The binding surface on this integrase is built mostly from helices, together with a short stretch of strand and neighbouring loops. It offers a nanobody a mixture of aromatic rings, prolines, aliphatic side chains and polar groups.

Target sequence: MNGKKTISFEQFLTINSNLVSISDTWADLWALIFHTGLSAGRLLSIRYDDIDGDLILIRKQGHLKELRVKSTPPVEAMIARRRERYPEDVYLFQSHSNRVKYQRRPVTIIAFNAALRRAARSLPDVNVSSSSARNIPD

Starting nanobody: ELQLVESGGGLVQAGGSLTVSCAASGRTISIYSMGWSRQAPGKERELVAVIYFDDITEYADTVKGRFTISRDNAKNTLYLQMNSLKPEDTAMYYCAAIRYITQEFQYWGQGTQVTVSG

Predicted starting complex, target first:
């Protein structure tokens, strides 16, 4: 394997801190990928209608069967904060860009990867993408 | 593999205090959510405290205000401080770890016995 396709936990935390400066949506998505081990594509499909109390339904996607995920206190706090800040949103990670904000769509993986490259610019040997938070080696 | 070894159990009188520890080896605990479960004879295992990788904590109602979970990532060690102990706290205490909240606790120690008399 040439180049670094994985990140350390310390690099994960650095990227998270830098994402907070860019957008709480990106920081929240990054943390939820780390917390769940699920891909960004699966998490971006979550609607508030999929959340019933402490249960989150992760819809089936191709060969990936649906999952029911029990929220933990950090995830519940994140959901509550996002509901309070974005009370009109349909998607948990809804886009508010000027181009699409009236269409109620989730943010895109392309935009997320761009934000990750910005957040990782201080880490020159890191090839970061949305999948990097899933496979942090210990 | 991540290996977990509990210590610090013993006999303590009601109202007393005790700290149990969990030494981890093989892997670092920093990316894991860690927890303490307990099992009394003839009862189901009960999750009593969890500390998430971001140090947010959660407690069972039966121990809230009396027990404190903490960890020292540099020492690769998890702790449970137990205060105001009651006879119903008597149980085998197990350290546990999980990487993702979509999974069940995957790594378990052998347990350390806590016995509260009086």
């Amino acid at each position: 394997m040439n180049g670094k396709k994985t990140i350390s936990f310390e690099q994960f935390l650095t990227i998270n801190s830098n994402l907070v400066s860019i957008s709480d949506t990106w920081a929240d998505l990054w943390a939820l990928i780390f917390h769940t081990g699920l891909s960004a594509g699966r998490l971006l499909s979550i609607r508030y209608d999929d959340i019933d109390g402490d249960l989150i339904l992760i819809r089936k996607q191709g060969h990936l069967k649906e999952l029911r995920v029990k929220s933990t206190p950090p995830v519940e706090a994140m959901i509550a904060r996002r509901r309070e800040r974005y009370p009109e949103d349909v998607y948990l990670f809804q886009s508010h860009s000027n181009r699409v904000k009236y269409q109620r769509r989730p943010v895109t993986i392309i935009a997320f990867n761009a934000a990750l490259r910005r957040a990782a610019r201080s880490l020159p040997d890191v090839n970061v993408s949305s999948s990097s938070a899933r496979n942090i080696p210990d | 593999e991540l290996q977990l070894v509990e210590s610090g159990g013993g006999l303590v009188q009601a109202g007393g205090s005790l700290t149990v520890s969990c030494a981890a080896s093989g892997r670092t605990i920093s990316i894991y959510s860690m927890g303490w479960s307990r099992q009394a004879p003839g009862k189901e295992r009960e999750l009593v405290a969890v500390i998430y990788f971001d140090d947010i904590t959660e407690y069972a109602d039966t121990v809230k205000g009396r027990f404190t979970i903490s960890r020292d990532n540099a020492k690769n060690t998890l702790y449970l401080q137990m205060n105001s102990l009651k006879p119903e706290d008597t149980a085998m205490y197990y350290c546990a770890a999980i990487r993702y909240i979509t999974q069940e606790f995957q790594y378990w120690g052998q347990g350390t016995q806590v016995t509260v008399s009086g």

Residues are numbered sequentially along each chain, not by an antibody scheme. Every structure here is computed, and every binding outcome is inferred from those models rather than measured. The starting nanobody, which has no reliably predicted placement on the target, is the first running best.

## Design 1: F53M

What happens when methionine replaces phenylalanine in CDR2? With F53M, predicted binding is reduced. Neither this design nor the start docks convincingly, so contacts cannot explain the difference, and F53 stays.

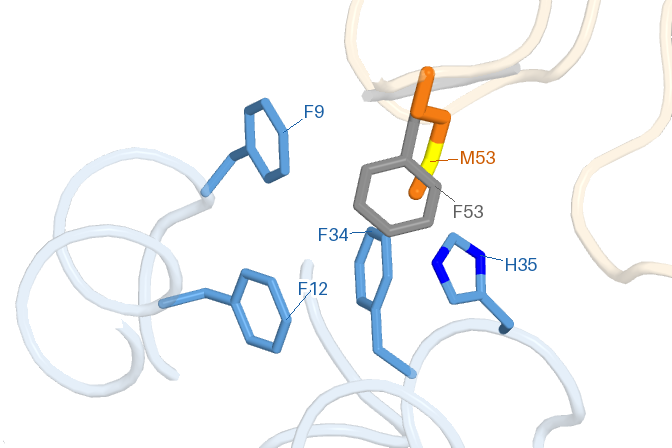
F53M near target F9, F12, F34 and H35, with the old side chain gray, the new one orange and target residues blue. Only one of the repeated predictions is pictured each time, with dashes for its possible hydrogen bonds; a bond that most other predictions lack is treated as absent in the text.

## Design 2: I31T

How does a smaller, more polar residue fare in CDR1? I31T reduces predicted binding. Threonine keeps isoleucine's branching but offers less hydrophobic surface. The placement is still uncertain, so no particular contact can be blamed.

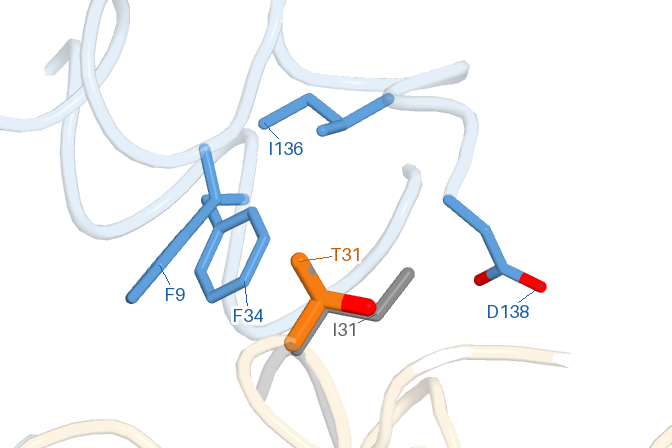
I31T beside target F9, F34, I136 and D138.

## Design 3: F53Y

What does a hydroxyl on the ring at binder position 53 do? Predicted binding is improved, and F53Y joins the running best. The nanobody now takes a definite position, with Y53 against target F9, F12, F34 and H35. An aromatic side chain suits this ring-rich patch, although that packing alone does not explain the advantage over phenylalanine.

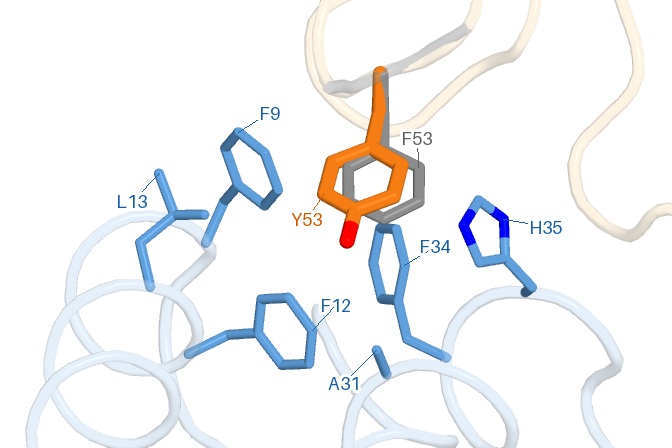
F53Y among target F9, F12, F34 and H35.

## Design 4: Y52R

What if the adjacent CDR2 tyrosine becomes arginine? Y52R greatly reduces predicted binding. In the running best, Y52 lies against target T72, P73 and P74, whereas the mutant has no dependable placement. Aromatic faces stack well on prolines, and a flexible, charged chain is probably a poor substitute.

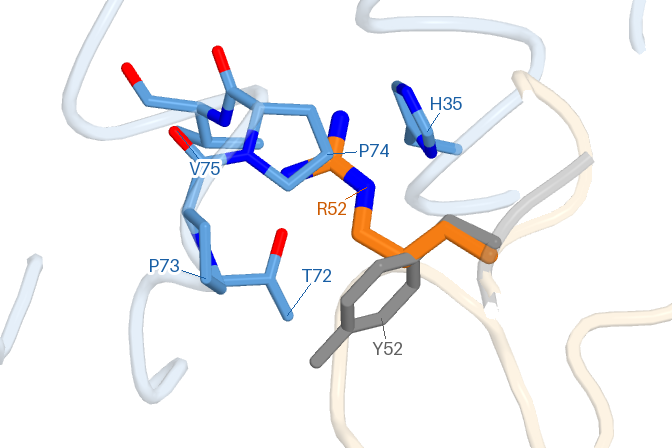
Y52R, overlaid on the earlier pose, near target T72, P73 and P74.

## Design 5: Y100D

How does aspartate compare with tyrosine in CDR3? Predicted binding is sharply reduced by Y100D. The binder's Y100 rests on target T36 and G37 and hydrogen-bonds to the backbone of target R134. With aspartate the docking becomes uncertain, plausibly because a short, charged group cannot cover the same surface and is costly to bury.

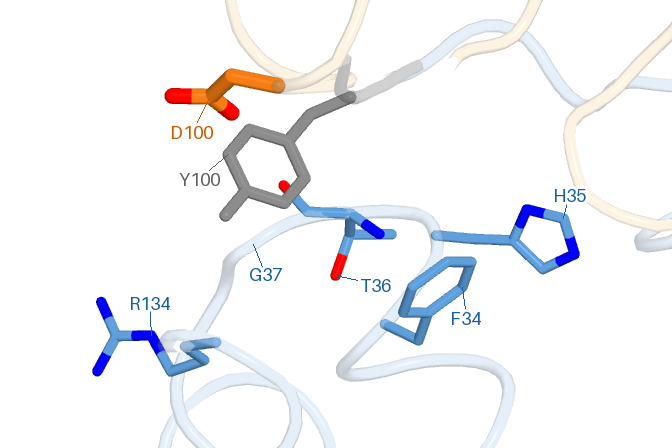
Y100D, overlaid on the earlier pose, near target T36, G37 and R134.

## Design 6: Y52H

Can histidine stand in for the binder's Y52? Y52H leaves predicted binding much reduced. The pose that holds tyrosine against target T72, P73 and P74 gives way to no clear arrangement. Histidine is aromatic, but its ring may be too small or too polar for this patch.

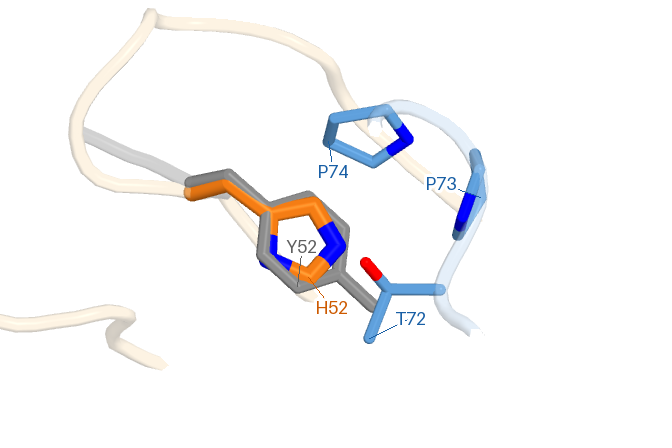
Y52H, overlaid on the earlier pose, beside target T72, P73 and P74.

## Design 7: Y100F

What follows from removing the hydroxyl of the binder's Y100? Y100F improves predicted binding and is carried forward. The hydrogen bond to the backbone of target R134 disappears, but the ring still meets target T36 and G37 and now also packs against F34 and R134. Taken with Y100D, this suggests that the ring matters more here than the hydrogen bond.

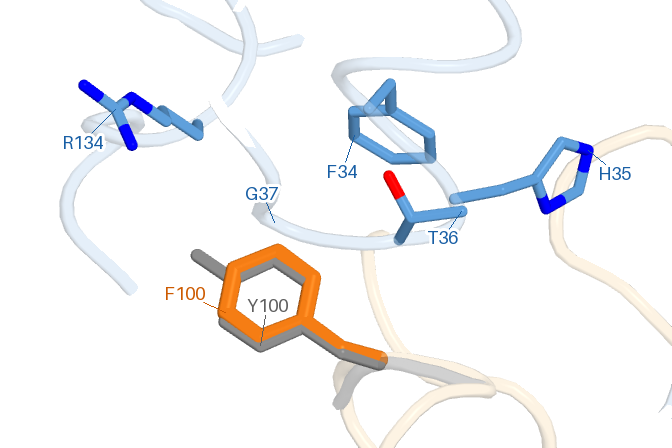
Y100F with target F34, T36, G37 and R134.

## Design 8: E58K

What does reversing a charge in CDR2 do? Predicted binding is reduced with E58K, so glutamate stays. Both side chains touch target P73, but elsewhere the binder's Y32 loses its hydrogen bond to target D138. The cost may therefore be indirect, arising from a small shift in how the nanobody sits.

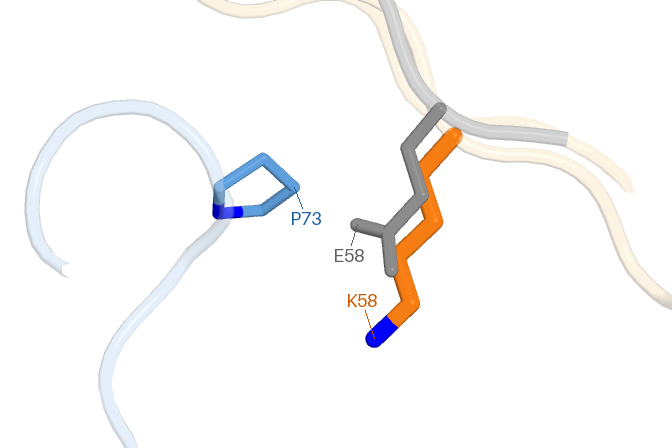
E58K next to target P73.

## Design 9: Y52L

How does an aliphatic side chain perform at binder position 52? Y52L strongly reduces predicted binding. Tyrosine's packing against target T72, P73 and P74 has no reliable counterpart, as the mutant fails to settle on the target. Hydrophobicity alone seems insufficient: arginine, histidine and leucine together point to a need for a broad aromatic face.

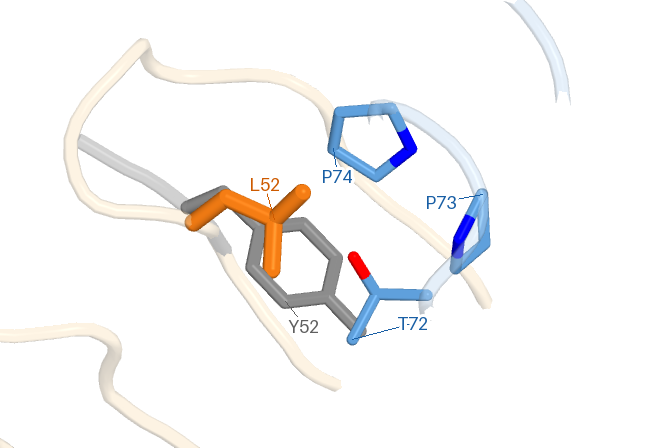
Y52L, overlaid on the earlier pose, with target T72, P73 and P74.

## Design 10: I98Q

What happens when a CDR3 isoleucine becomes polar glutamine? Predicted binding is improved, and I98Q enters the running best. Neither residue makes a consistent contact with the target, so the interface does not explain the gain. An effect on the shape of the loop is one possibility.

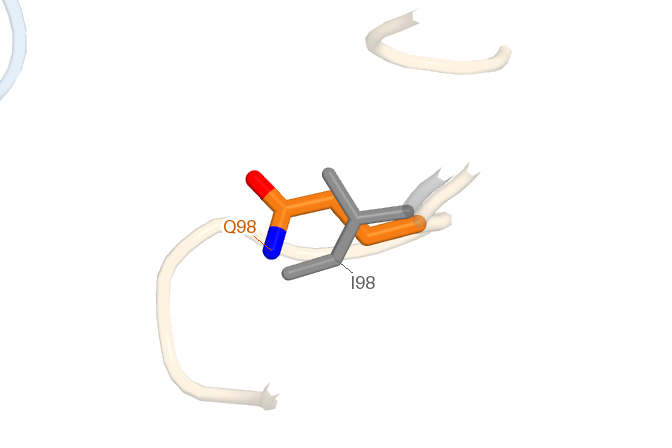
I98Q, with no target residue near enough to be drawn.

## Design 11: Y53M

Can methionine take over from the binder's Y53? With Y53M, predicted binding is greatly reduced. Methionine still reaches target F9, F34 and H35 but misses F12. Elsewhere, binder D54 gains contact with target P74, while binder I31 and I101 lose their packing against target D138 and H35, respectively. Losing the ring appears to disturb the seating of the other loops too.

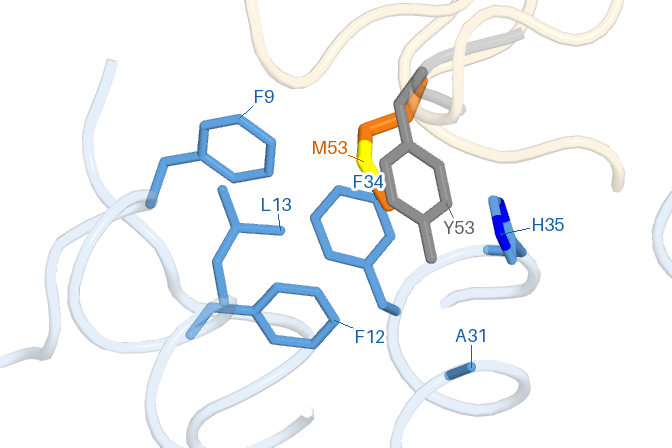
Y53M among target F9, F12, F34 and H35.

## Design 12: Y53R

How does arginine fare at the same position? Y53R sharply reduces predicted binding. Tyrosine nestles among target F9, F12, F34 and H35, but the arginine design cannot be placed with confidence. This largely hydrophobic patch probably offers little to compensate for burying a positive charge.

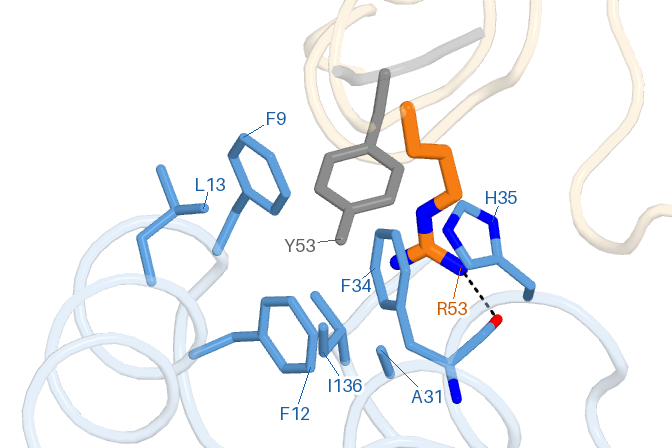
Y53R near target F9, F12, F34, H35 and I136.

## Design 13: R99G

What if a CDR3 arginine is cut back to glycine? Predicted binding is heavily reduced by R99G. The binder's R99 leans on target F34 and hydrogen-bonds to the backbone of target F34 and A133. Without it, no clear pose emerges. Glycine both removes the side chain and may loosen the loop, and either could contribute.

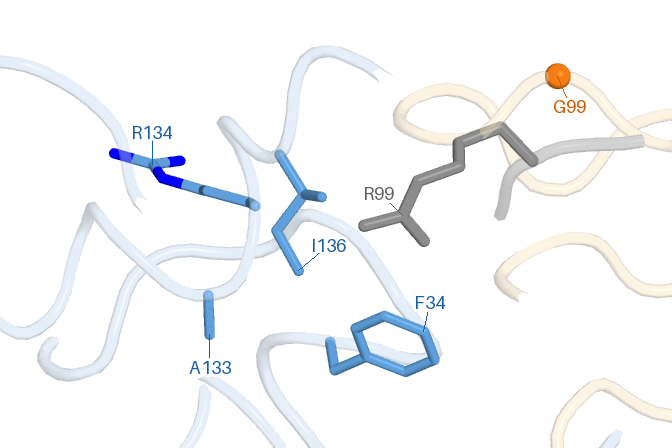
R99G, overlaid on the earlier pose, near target F34, A133 and R134.

## Design 14: Y32R

What does arginine do in place of a CDR1 tyrosine? Y32R greatly reduces predicted binding. The binder's Y32 sits against target D138, so arginine might in principle form a salt bridge, yet the placement becomes unreliable. The tyrosine's shape may count for more here than an opposite charge.

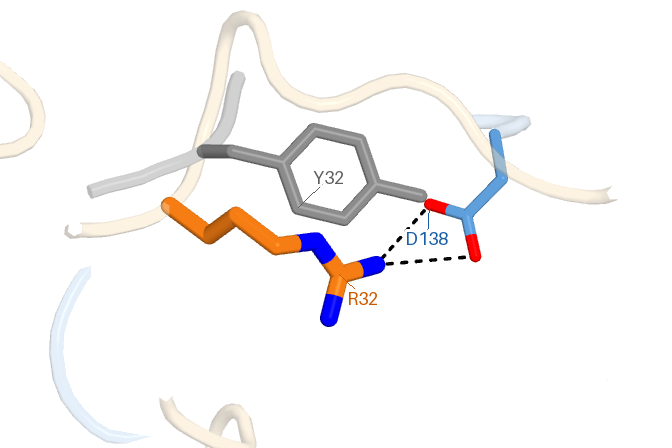
Y32R beside target D138.

## Design 15: D54M

How does methionine compare with aspartate in CDR2? D54M improves predicted binding and is kept in the running best. Aspartate only grazes target P74, and methionine only brushes target L13. Such light contacts explain little, though removing a charge beside a hydrophobic patch may help.

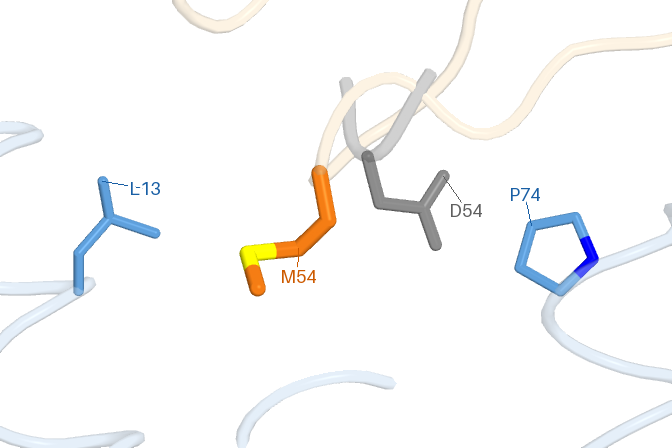
D54M with target L13 and P74.

## Design 16: Y53F

What happens if binder position 53 now returns to phenylalanine? Predicted binding is essentially unchanged by Y53F, and the running best keeps tyrosine. At this stage Y53 contacts target F12, F34 and H35 and hydrogen-bonds to target N16. Phenylalanine gives up that bond but adds packing against target F9 and L13, perhaps an even trade. Since F53Y helps in the starting nanobody, the hydroxyl's value seems to depend on the surrounding sequence.

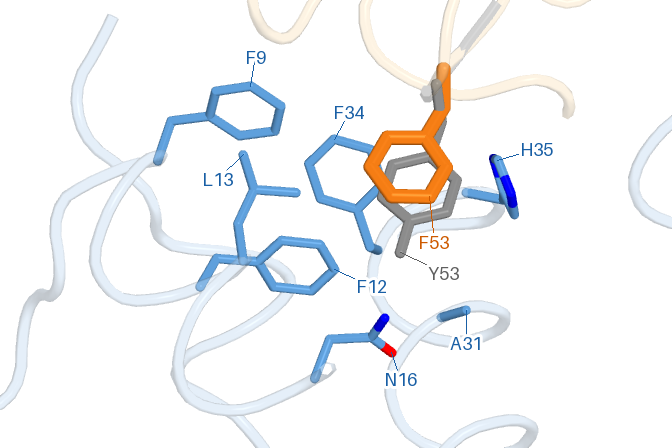
Y53F among target F9, F12, L13, N16, F34 and H35.

## Design 17: Y53L

Can leucine fill the place of the binder's Y53? Y53L reduces predicted binding and is not kept. Leucine touches target F9, F12 and F34, but lacks tyrosine's contact with target H35 and its hydrogen bond to N16. Phenylalanine manages without that bond, so the missing ring is the likelier cause.

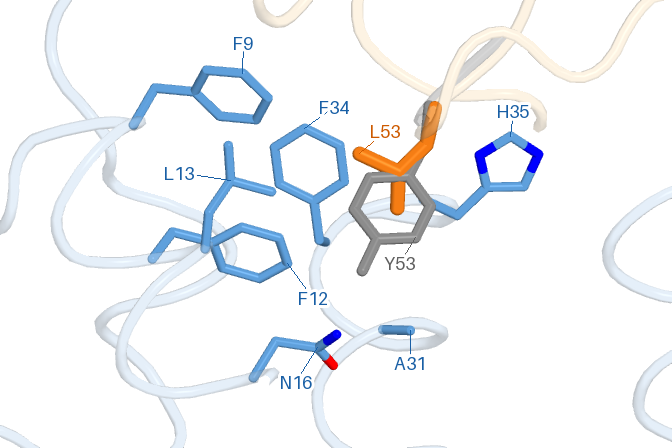
Y53L among target F9, F12, N16, F34 and H35.

## The overall best

The best design is F53Y+D54M+I98Q+Y100F. Its predicted binding is greatly improved over the start, and its interface is modelled with confidence.

Final nanobody: ELQLVESGGGLVQAGGSLTVSCAASGRTISIYSMGWSRQAPGKERELVAVIYYMDITEYADTVKGRFTISRDNAKNTLYLQMNSLKPEDTAMYYCAAQRFITQEFQYWGQGTQVTVSG

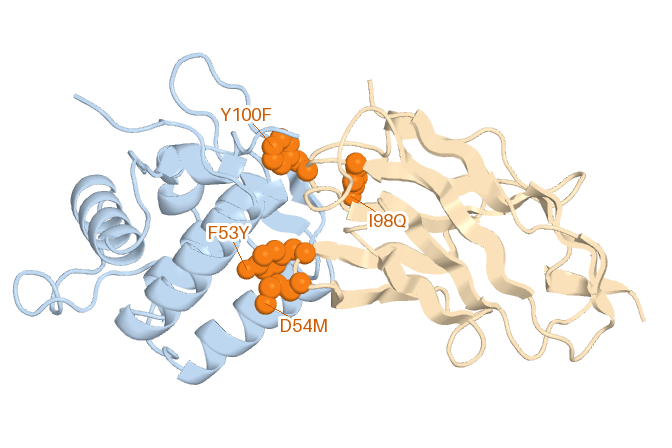
The final complex, with the target pale blue, the binder pale orange and the side chains of F53Y+D54M+I98Q+Y100F as orange spheres.

## What this target wants

The predictions favor aromatic rings at the heart of the interface. Binder position 52 prefers tyrosine against target T72, P73 and P74. Position 53 takes tyrosine, or phenylalanine in the final background, against target F12, F34 and H35. Position 100 does best with phenylalanine, lying along target F34 to G37 and R134.

Polar contacts surround these rings. The models favor keeping binder R99, which bonds to the target backbone at F34 and A133, and binder Y32, which bonds to target D138. In the final model, binder R27 also forms a salt bridge with target D138, and binder I101 and T102 hydrogen-bond to the backbone of target H35 and T36, though no mutation tests these positions. Methionine at binder position 54 and glutamine at 98 are favored despite little or no steady contact.

The predictions disfavor charged or non-aromatic replacements for the binder's central rings, histidine at 52, arginine at 32 and glycine at 99. Lysine at 58 and, in the starting background, threonine at 31 carry smaller predicted costs.